# Design review: a minibinder against the Spo0B C-terminal domain-containing protein

The target is the Spo0B C-terminal domain-containing protein from Bacillaceae.

Target sequence: MKKQLDIVELLRHSRHDWLNKLQLIKGNIELDNLDRVKEIIEEMVFEAEYEAKLSNLKLPSLAAYLMTYNWESHKVFIEYEVLGEVQDLSKYDRSMINWTKSLIELLENSVHPNGNHHLNISIDIRNNDVRFFFDFRGIISETDKITLWVKNNNSEEQISITDYDLHTTEMSLEVSLL

Starting binder, the first reference: MSEEIREILEDFEKEYEENAGYPFSGVAVFAEAIAKAAKVFMKTGDMEALEFVEELLEMREDYVKENF

The predicted pose of the binder on its target:
Amino acid sequence: MKKQLDIVELLRHSRHDWLNKLQLIKGNIELDNLDRVKEIIEEMVFEAEYEAKLSNLKLPSLAAYLMTYNWESHKVFIEYEVLGEVQDLSKYDRSMINWTKSLIELLENSVHPNGNHHLNISIDIRNNDVRFFFDFRGIISETDKITLWVKNNNSEEQISITDYDLHTTEMSLEVSLL
Amino acid sequence: MSEEIREILEDFEKEYEENAGYPFSGVAVFAEAIAKAAKVFMKTGDMEALEFVEELLEMREDYVKENF
């Protein structure tokens, strides 16, 4: 229920942002400020492509979670991107949302209470080979928790950690969907 | 109507029908068309492309109201 309400809010928010950008574009055309027009339309293109790519993966639970995560105050800021061609991943939606939430909650409980913490999630799709790259930068207070989590979560039926690297200021995970 | 916008509309109509019954994927069809129309405006300066973006946003809002 909450996730579906968050999706509707997201869609209405993006609509309001796009309508506002249209008004700004029209105004800047009147002022002959074409550099500003270009900047605004490029932002619109980026945002529209971003929404389309994530939505077309058919991962509604994961998409809603990622799209709305930063609406609440968290220690870790999340960015995501989809690379390559879109395909139907619907059979993974339940496992991917549960796995991804578990990882993000782990990071939230493992980072220093102060500092700038960023997690970049790249979803790379090539020829039916789907990989997720989780790249964290920040300050990790409890690296042992992450090591244990990786050990306990490396043998999921649908999700395989294929590589990881861990330091006090960064973590990277490469994950394959099976 | 310009050839570029006509092509976007044809692709939109096909994808819209193909995603019937999948509301979240149906919203993506609008986002794809909006991105393509905005790119036409970037390349050509054609106000018809910008008007098309505005039309797609209205249709998207109606779609959201009906399907969510």

Every structure and every verdict below was computed; no binding was measured, so "better" and "worse" describe predictions only.

## 1. R60T/F68N

This candidate paired R60T on helix 3 with F68N in the C-terminal loop. By the model, it was far less likely to bind, and the reference stayed as it was. In the reference, binder R60 formed a salt bridge with target E51, hydrogen-bonded to S14 and to the backbone of L11, and lay against L11 and W18. Binder F68 covered target I7, V8 and L11. With both replaced, the model could not place the binder dependably. A likely reason is that threonine has no charge to pair with E51, though F68N may have contributed as much.

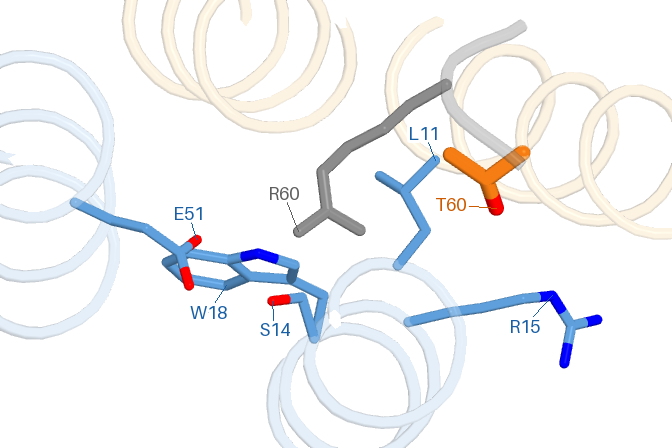
Close-up of R60T with target residues L11, S14, R15, W18 and E51; the old side chain is gray, the new one orange and the target blue. Throughout, dashed lines are the polar contacts of just the one model drawn; the text goes by what most predictions agree on, which may be fewer bonds.

## 2. D11E/F24W

The changes here were D11E on helix 1 and F24W on helix 2. Predicted affinity was essentially unchanged, so the reference was kept. Position 11 had no steady target contact with either acid. Binder F24 had rested on target I7, S55, P60 and A63, whereas W24 made only a slight contact with S55. Binder L50 also lost its contact with L22. Those losses would suggest a decline, so the contacts do not explain the level result.

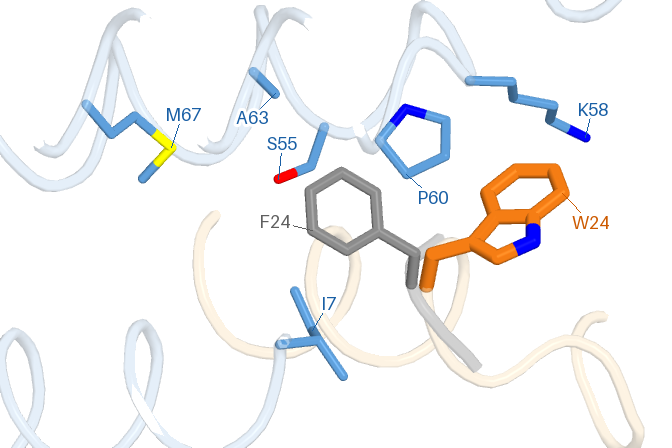
Close-up of F24W with target residues I7, S55, K58, P60, A63 and M67.

## 3. V27Y/F68Q

V27Y, on helix 2, was tested together with F68Q in the terminal loop. The candidate was far inferior by the score and was not adopted. Binder V27 had touched target L11, and F68 had covered I7, V8 and L11. No reliable arrangement of the complex emerged after the changes. Glutamine is polar and probably suits that greasy patch less well than phenylalanine, but the bulk of Y27 could also have mattered.

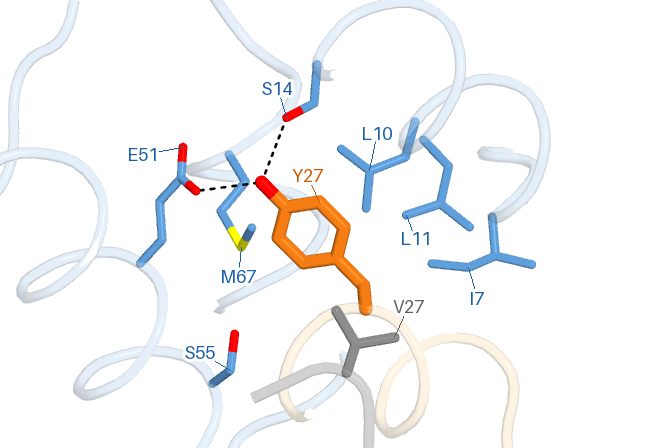
Close-up of V27Y with target residues I7, L10, L11, S14, E51, S55 and M67.

## 4. F41L/F68L

Two phenylalanines became leucines: F41L on helix 2 and F68L in the loop. Predicted affinity decreased greatly, leaving the reference in place. Binder F41 had filled a pocket formed by target I25, I29, V37 and I41; L41 kept only I41. L68 retained a faint contact with L11. Nearby, binder M47 lost I29, and L50 exchanged I25 for K26. Leucine is smaller than phenylalanine and probably filled these greasy surfaces less completely, although the two changes cannot be separated.

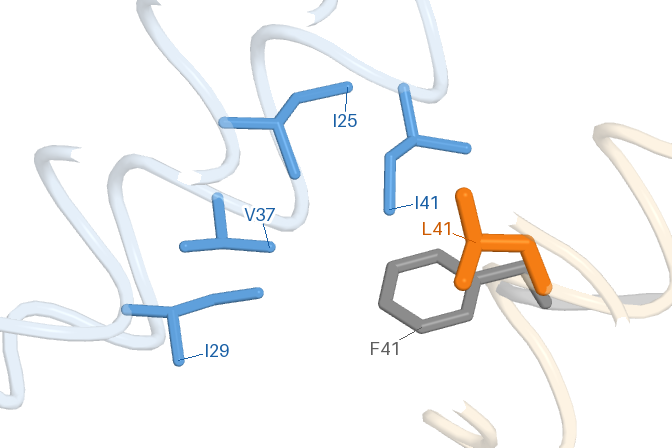
Close-up of F41L with target residues I25, I29, V37 and I41.

## 5. V27M/E32Y/V53M

This candidate carried V27M and E32Y on helix 2 and V53M on helix 3. It was less likely to bind, by the model, and the reference was retained. M27 left target L11 for M67, while M53 left L22 for M44. Y32 preserved both the contact with A52 and the hydrogen bond to N56. Elsewhere, binder F24 exchanged I7 for M67, F41 lost I25 and M47 lost I29. The longer methionines probably shifted the packing, but no single change can be blamed.

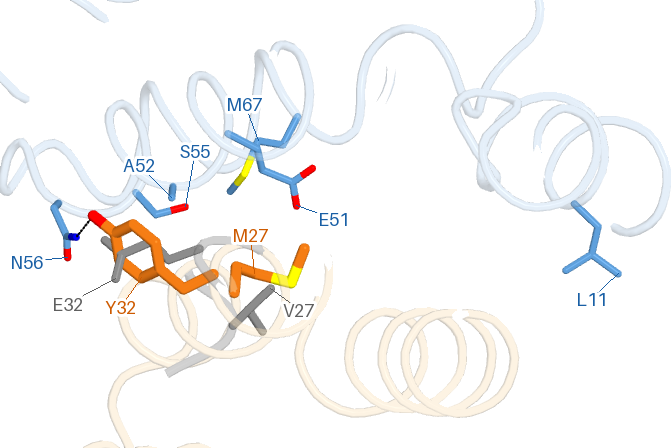
Close-up of E32Y and V27M with target residues L11, E51, A52, S55, N56 and M67.

## 6. A38Y/M42H/E61K

A38Y and M42H altered helix 2, and E61K altered helix 3. The candidate was far inferior by the score, so none of the three was carried forward. Binder A38 had sat against target I41, M42 against I41 and E42, and E61 had bridged R12 and R15. The model offered no trustworthy pose for the new combination. Lysine at 61 would bring positive charge towards two arginines, a plausible source of repulsion, while the changes at 38 and 42 remain possible contributors.

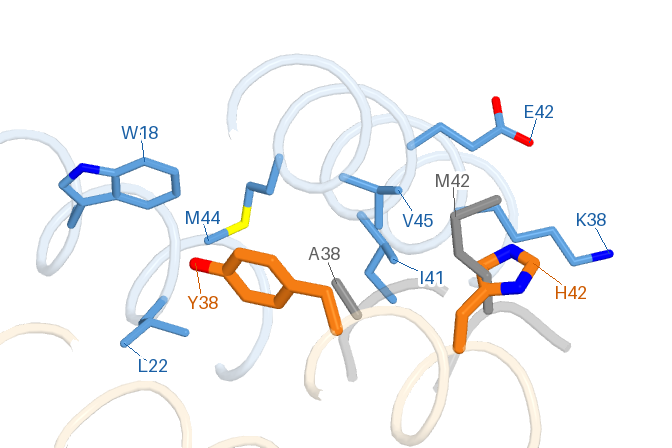
Close-up of A38Y and M42H with target residues W18, L22, K38, I41, E42, M44 and V45.

## 7. F24W/V27L/E32Q

Three helix 2 changes were combined: F24W, V27L and E32Q. Predicted affinity increased, and all three passed into the new reference. W24 now lay across target P60, A63, A64 and M67, giving up the I7 and S55 contacts of F24. L27 still met L11. Q32 only grazed A52 and lost the hydrogen bond to N56, so that bond was not needed for the gain. Tryptophan's larger aromatic surface may have helped, but the group was tested as a whole.

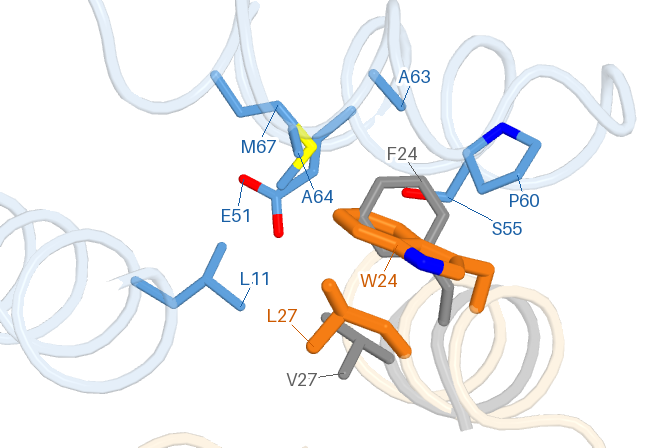
Close-up of F24W and V27L with target residues L11, E51, S55, P60, A63, A64 and M67.

## 8. A31D/I34L/K65Q

A31D and I34L on helix 2 joined K65Q on helix 3. By the model, this candidate was far less likely to bind, and the reference did not change. D31 still touched target A52 but placed a negative charge near E51; that repulsion is a reasonable suspect. L34 kept its contact with W18. Q65 removed a positive charge close to R12, leaving a weak contact. Binder A35, A38 and F41 lost contacts with A48, I41 and I25 respectively, and the separate effects remain unknown.

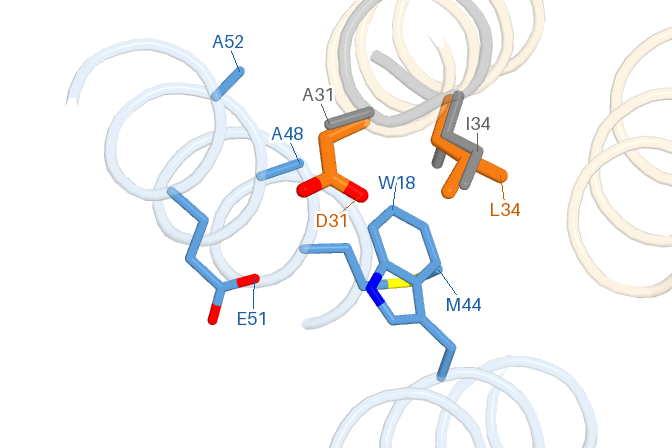
Close-up of A31D and I34L with target residues W18, M44, A48, E51 and A52.

## 9. I34E/A38F

Both changes, I34E and A38F, fell on helix 2. Predicted affinity decreased greatly, and the reference held. Binder I34 had packed against target W18, and the small A38 against I41. The complex could no longer be modelled with confidence. Glutamate puts a charge where a greasy side chain had met W18, which probably hurt; the much larger F38 may also have been hard to accommodate.

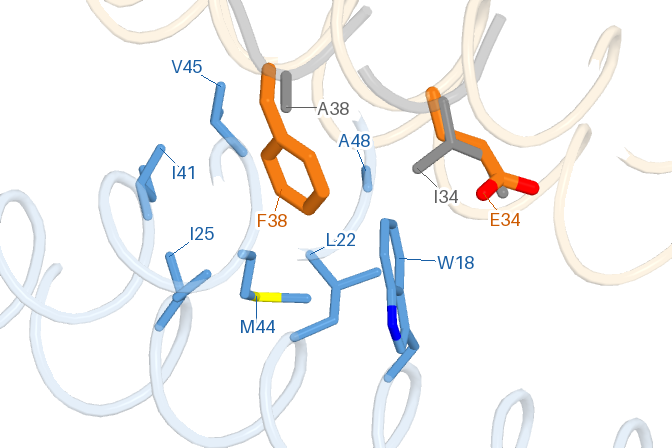
Close-up of A38F and I34E with target residues W18, L22, I25, I41, M44, V45 and A48.

## 10. W24F/E54L/R60M

W24F on helix 2 was combined with E54L and R60M on helix 3. The result was far inferior by the score and was set aside. Binder W24 had covered target P60, A63, A64 and M67; E54 had paired with K26 and touched L22; R60 had paired with E51 and hydrogen-bonded to S14 and the backbone of L11. No dependable pose remained. Leucine and methionine cannot replace the two lost salt bridges, a probable but not isolated cause.

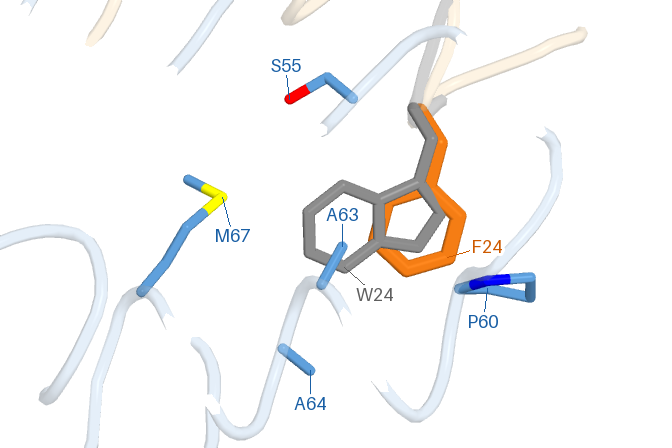
Close-up of W24F, laid onto the earlier design's pose, with target residues S55, P60, A63, A64 and M67.

## 11. L27N/A28W/I34S

This candidate brought L27N, A28W and I34S together on helix 2. It was far less likely to bind, by the model, and the reference stood. N27 touched target L11, E51 and S55 and gained a hydrogen bond to S55. W28 reached N56 as well as A52 and S55, and S34 still met W18. Yet binder A31, A38 and F41 lost contacts with E51, I41 and I25. Serine offers less greasy surface to W18 than isoleucine, which may be part of the answer, but local contacts alone do not settle it.

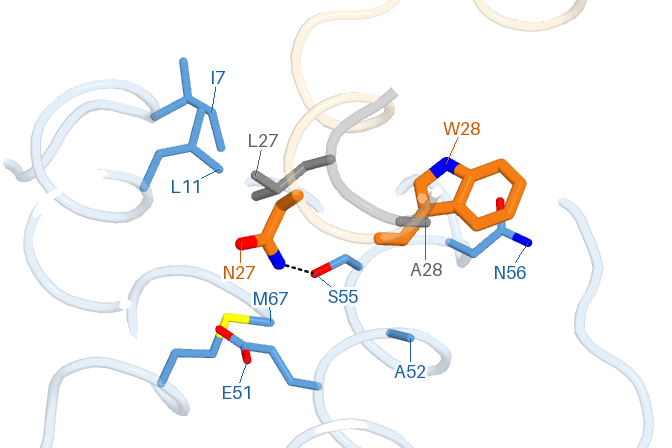
Close-up of L27N and A28W with target residues I7, L11, E51, A52, S55, N56 and M67.

## 12. I5V/E61D

I5V on helix 1 was paired with E61D on helix 3. The candidate was superior by the score, and both changes joined the reference. Position 5 had no steady target contact before or after. E61 had bridged target R12 and R15; D61 kept the bridge to R12 and still packed against both. Binder I34 also gained A48. Aspartate preserves the negative charge facing the arginines, but the contacts do not clearly explain why the shorter acid should be better.

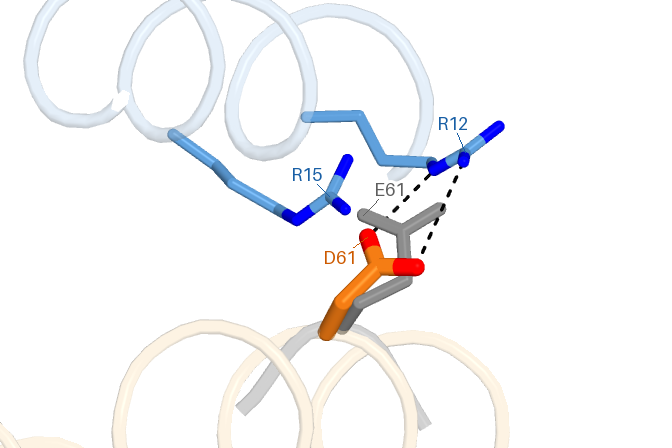
Close-up of E61D with target residues R12 and R15.

## 13. L50F/E54D

Two helix 3 changes, L50F and E54D, were tried together. Predicted affinity decreased greatly, so neither was kept. Binder L50 had packed among target L22, I25 and K26, and E54 had touched L22 while pairing with K26. The model lost confidence in the pose. Aspartate keeps the charge of glutamate, so charge loss is not the explanation; the bulkier phenylalanine may have fitted poorly, though the shorter acid could also matter.

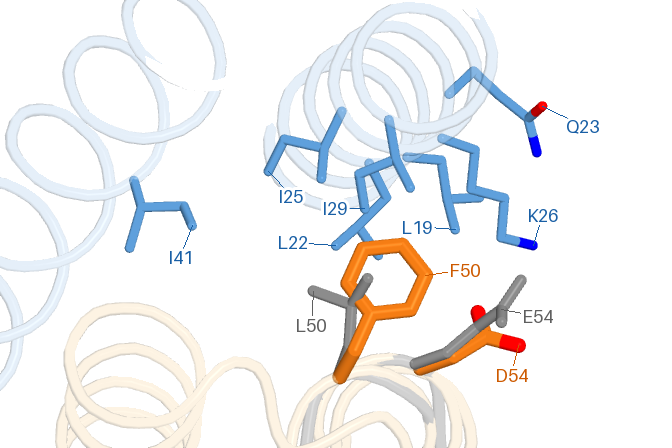
Close-up of L50F and E54D with target residues L19, L22, Q23, I25, K26, I29 and I41.

## 14. W24F/L50R/R60M

W24F on helix 2 accompanied L50R and R60M on helix 3. The candidate was inferior by the score, and the reference remained. The binder settled in a different pose, so its contacts are not a like-for-like comparison. F24 met target L10, L11, E51, A52, S55 and M67. R50 paired with target D32 and hydrogen-bonded to the backbone of I29. M60 packed on W18, L22 and M44 but, being uncharged, could not keep the former bridge to E51, a possible cost among several.

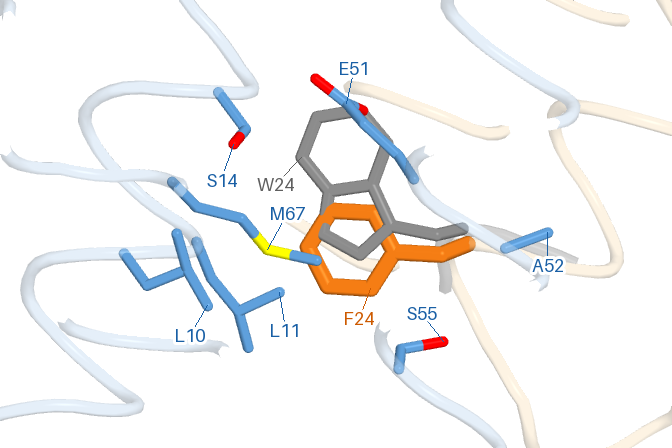
Close-up of W24F, with the old binder laid onto the new pose, and target residues L10, L11, S14, E51, A52, S55 and M67.

## 15. A35S/F68K

A35S on helix 2 was joined by F68K in the terminal loop. By the model, binding became far less likely, and the reference was unchanged. Binder A35 had lain against target A48 and E49, while F68 had packed on L11. Neither contact could be traced in a dependable new pose. Lysine's charge is probably a poor match for greasy L11, but the effect of the small, polar S35 was not separated.

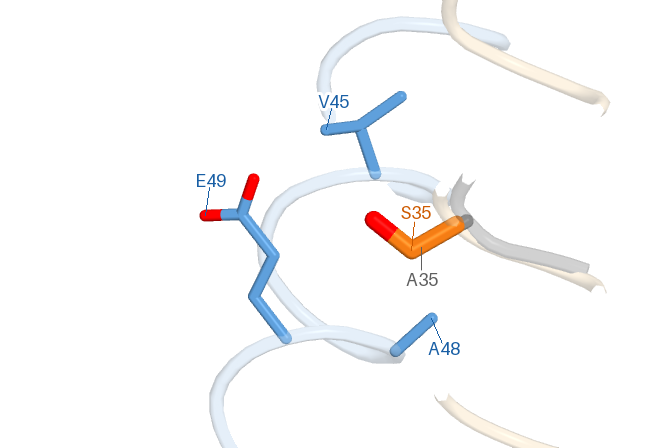
Close-up of A35S with target residues V45, A48 and E49.

## 16. E58D/V64I

Both changes, E58D and V64I, lay on helix 3. Predicted affinity increased, and the pair entered the reference. E58 had made no steady target contact; D58 formed a salt bridge with target R15. I64 kept V64's contacts with V8 and L11 and added R12. The new charge pairing and the slightly larger greasy side chain both offer plausible reasons, without showing which mattered more.

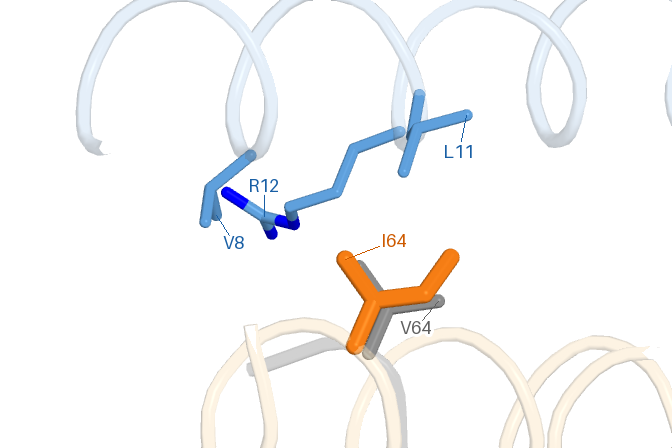
Close-up of V64I with target residues V8, L11 and R12.

## 17. W24F/D61E

W24F on helix 2 was tested with D61E on helix 3, returning both positions to their starting residues. The candidate was far inferior by the score and was not adopted. F24 kept target P60 and M67 but lost S55, A63 and A64. E61 retained the contacts with R12 and R15 and the bridge to R12, while binder K65 lost its packing on R12. Phenylalanine's smaller aromatic surface probably covered less of the target, though D61E was not tested separately.

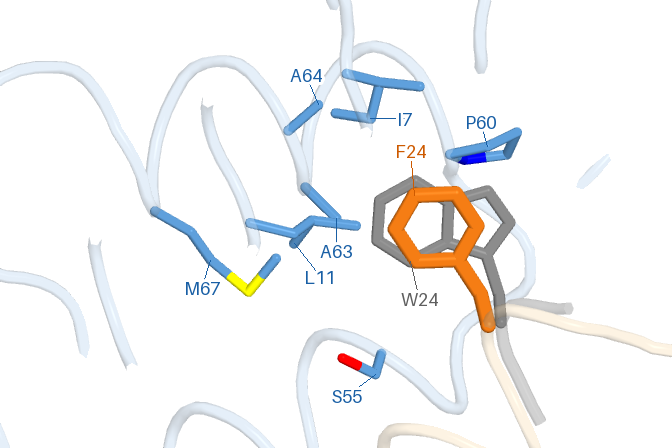
Close-up of W24F with target residues I7, L11, S55, P60, A63, A64 and M67.

## The best design and what this target wants

The best design was the reference formed by E58D/V64I, which also carried F24W, V27L, E32Q, I5V and E61D. The model ranked it far above the start, with a confident predicted interface.

Final binder: MSEEVREILEDFEKEYEENAGYPWSGLAVFAQAIAKAAKVFMKTGDMEALEFVEELLDMRDDYIKENF

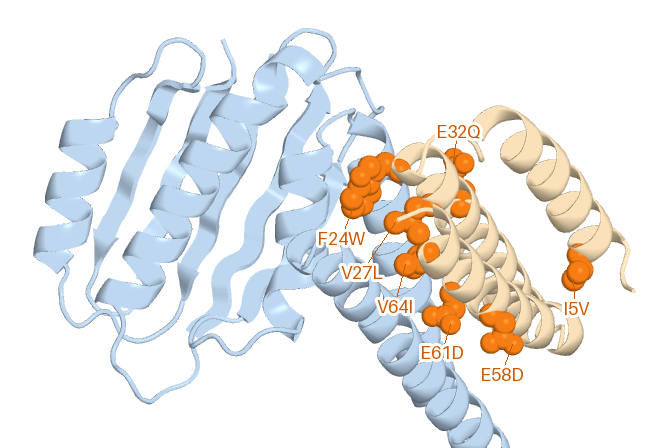
The whole final complex, with the target pale blue, the binder pale orange and the side chains that differ from the start shown as orange spheres.

The predictions favor a greasy helix 2 face framed by charges on helix 3. At position 24, tryptophan suited target P60, A63, A64 and M67 in the later designs; returning to phenylalanine always accompanied a decline, but never alone. F41 belongs in the pocket of I25, I29, V37 and I41, where leucine made fewer contacts. Isoleucine at 34 suits W18 and A48; glutamate and serine there appeared only in losing groups, as did leucine, despite keeping W18.

Alanines at 28, 31, 35 and 38 fit close to the target. The larger, polar or charged replacements tried there all came in weaker candidates, so bulk at 38 and negative charge at 31, near E51, are best avoided.

On helix 3, the predictions favor leucine at 50, glutamate at 54 to pair with K26, and arginine at 60 to pair with E51. Acids at 58 and 61 suit R15 and R12; lysine at 61 is a poor prospect. Isoleucine at 64 suits V8 and L11. In the loop, phenylalanine at 68 is the safest choice against L11, since asparagine, glutamine, leucine and lysine all accompanied large predicted losses.

Most of these lessons come from grouped changes, so they are guides to the next design rather than proven single-residue effects.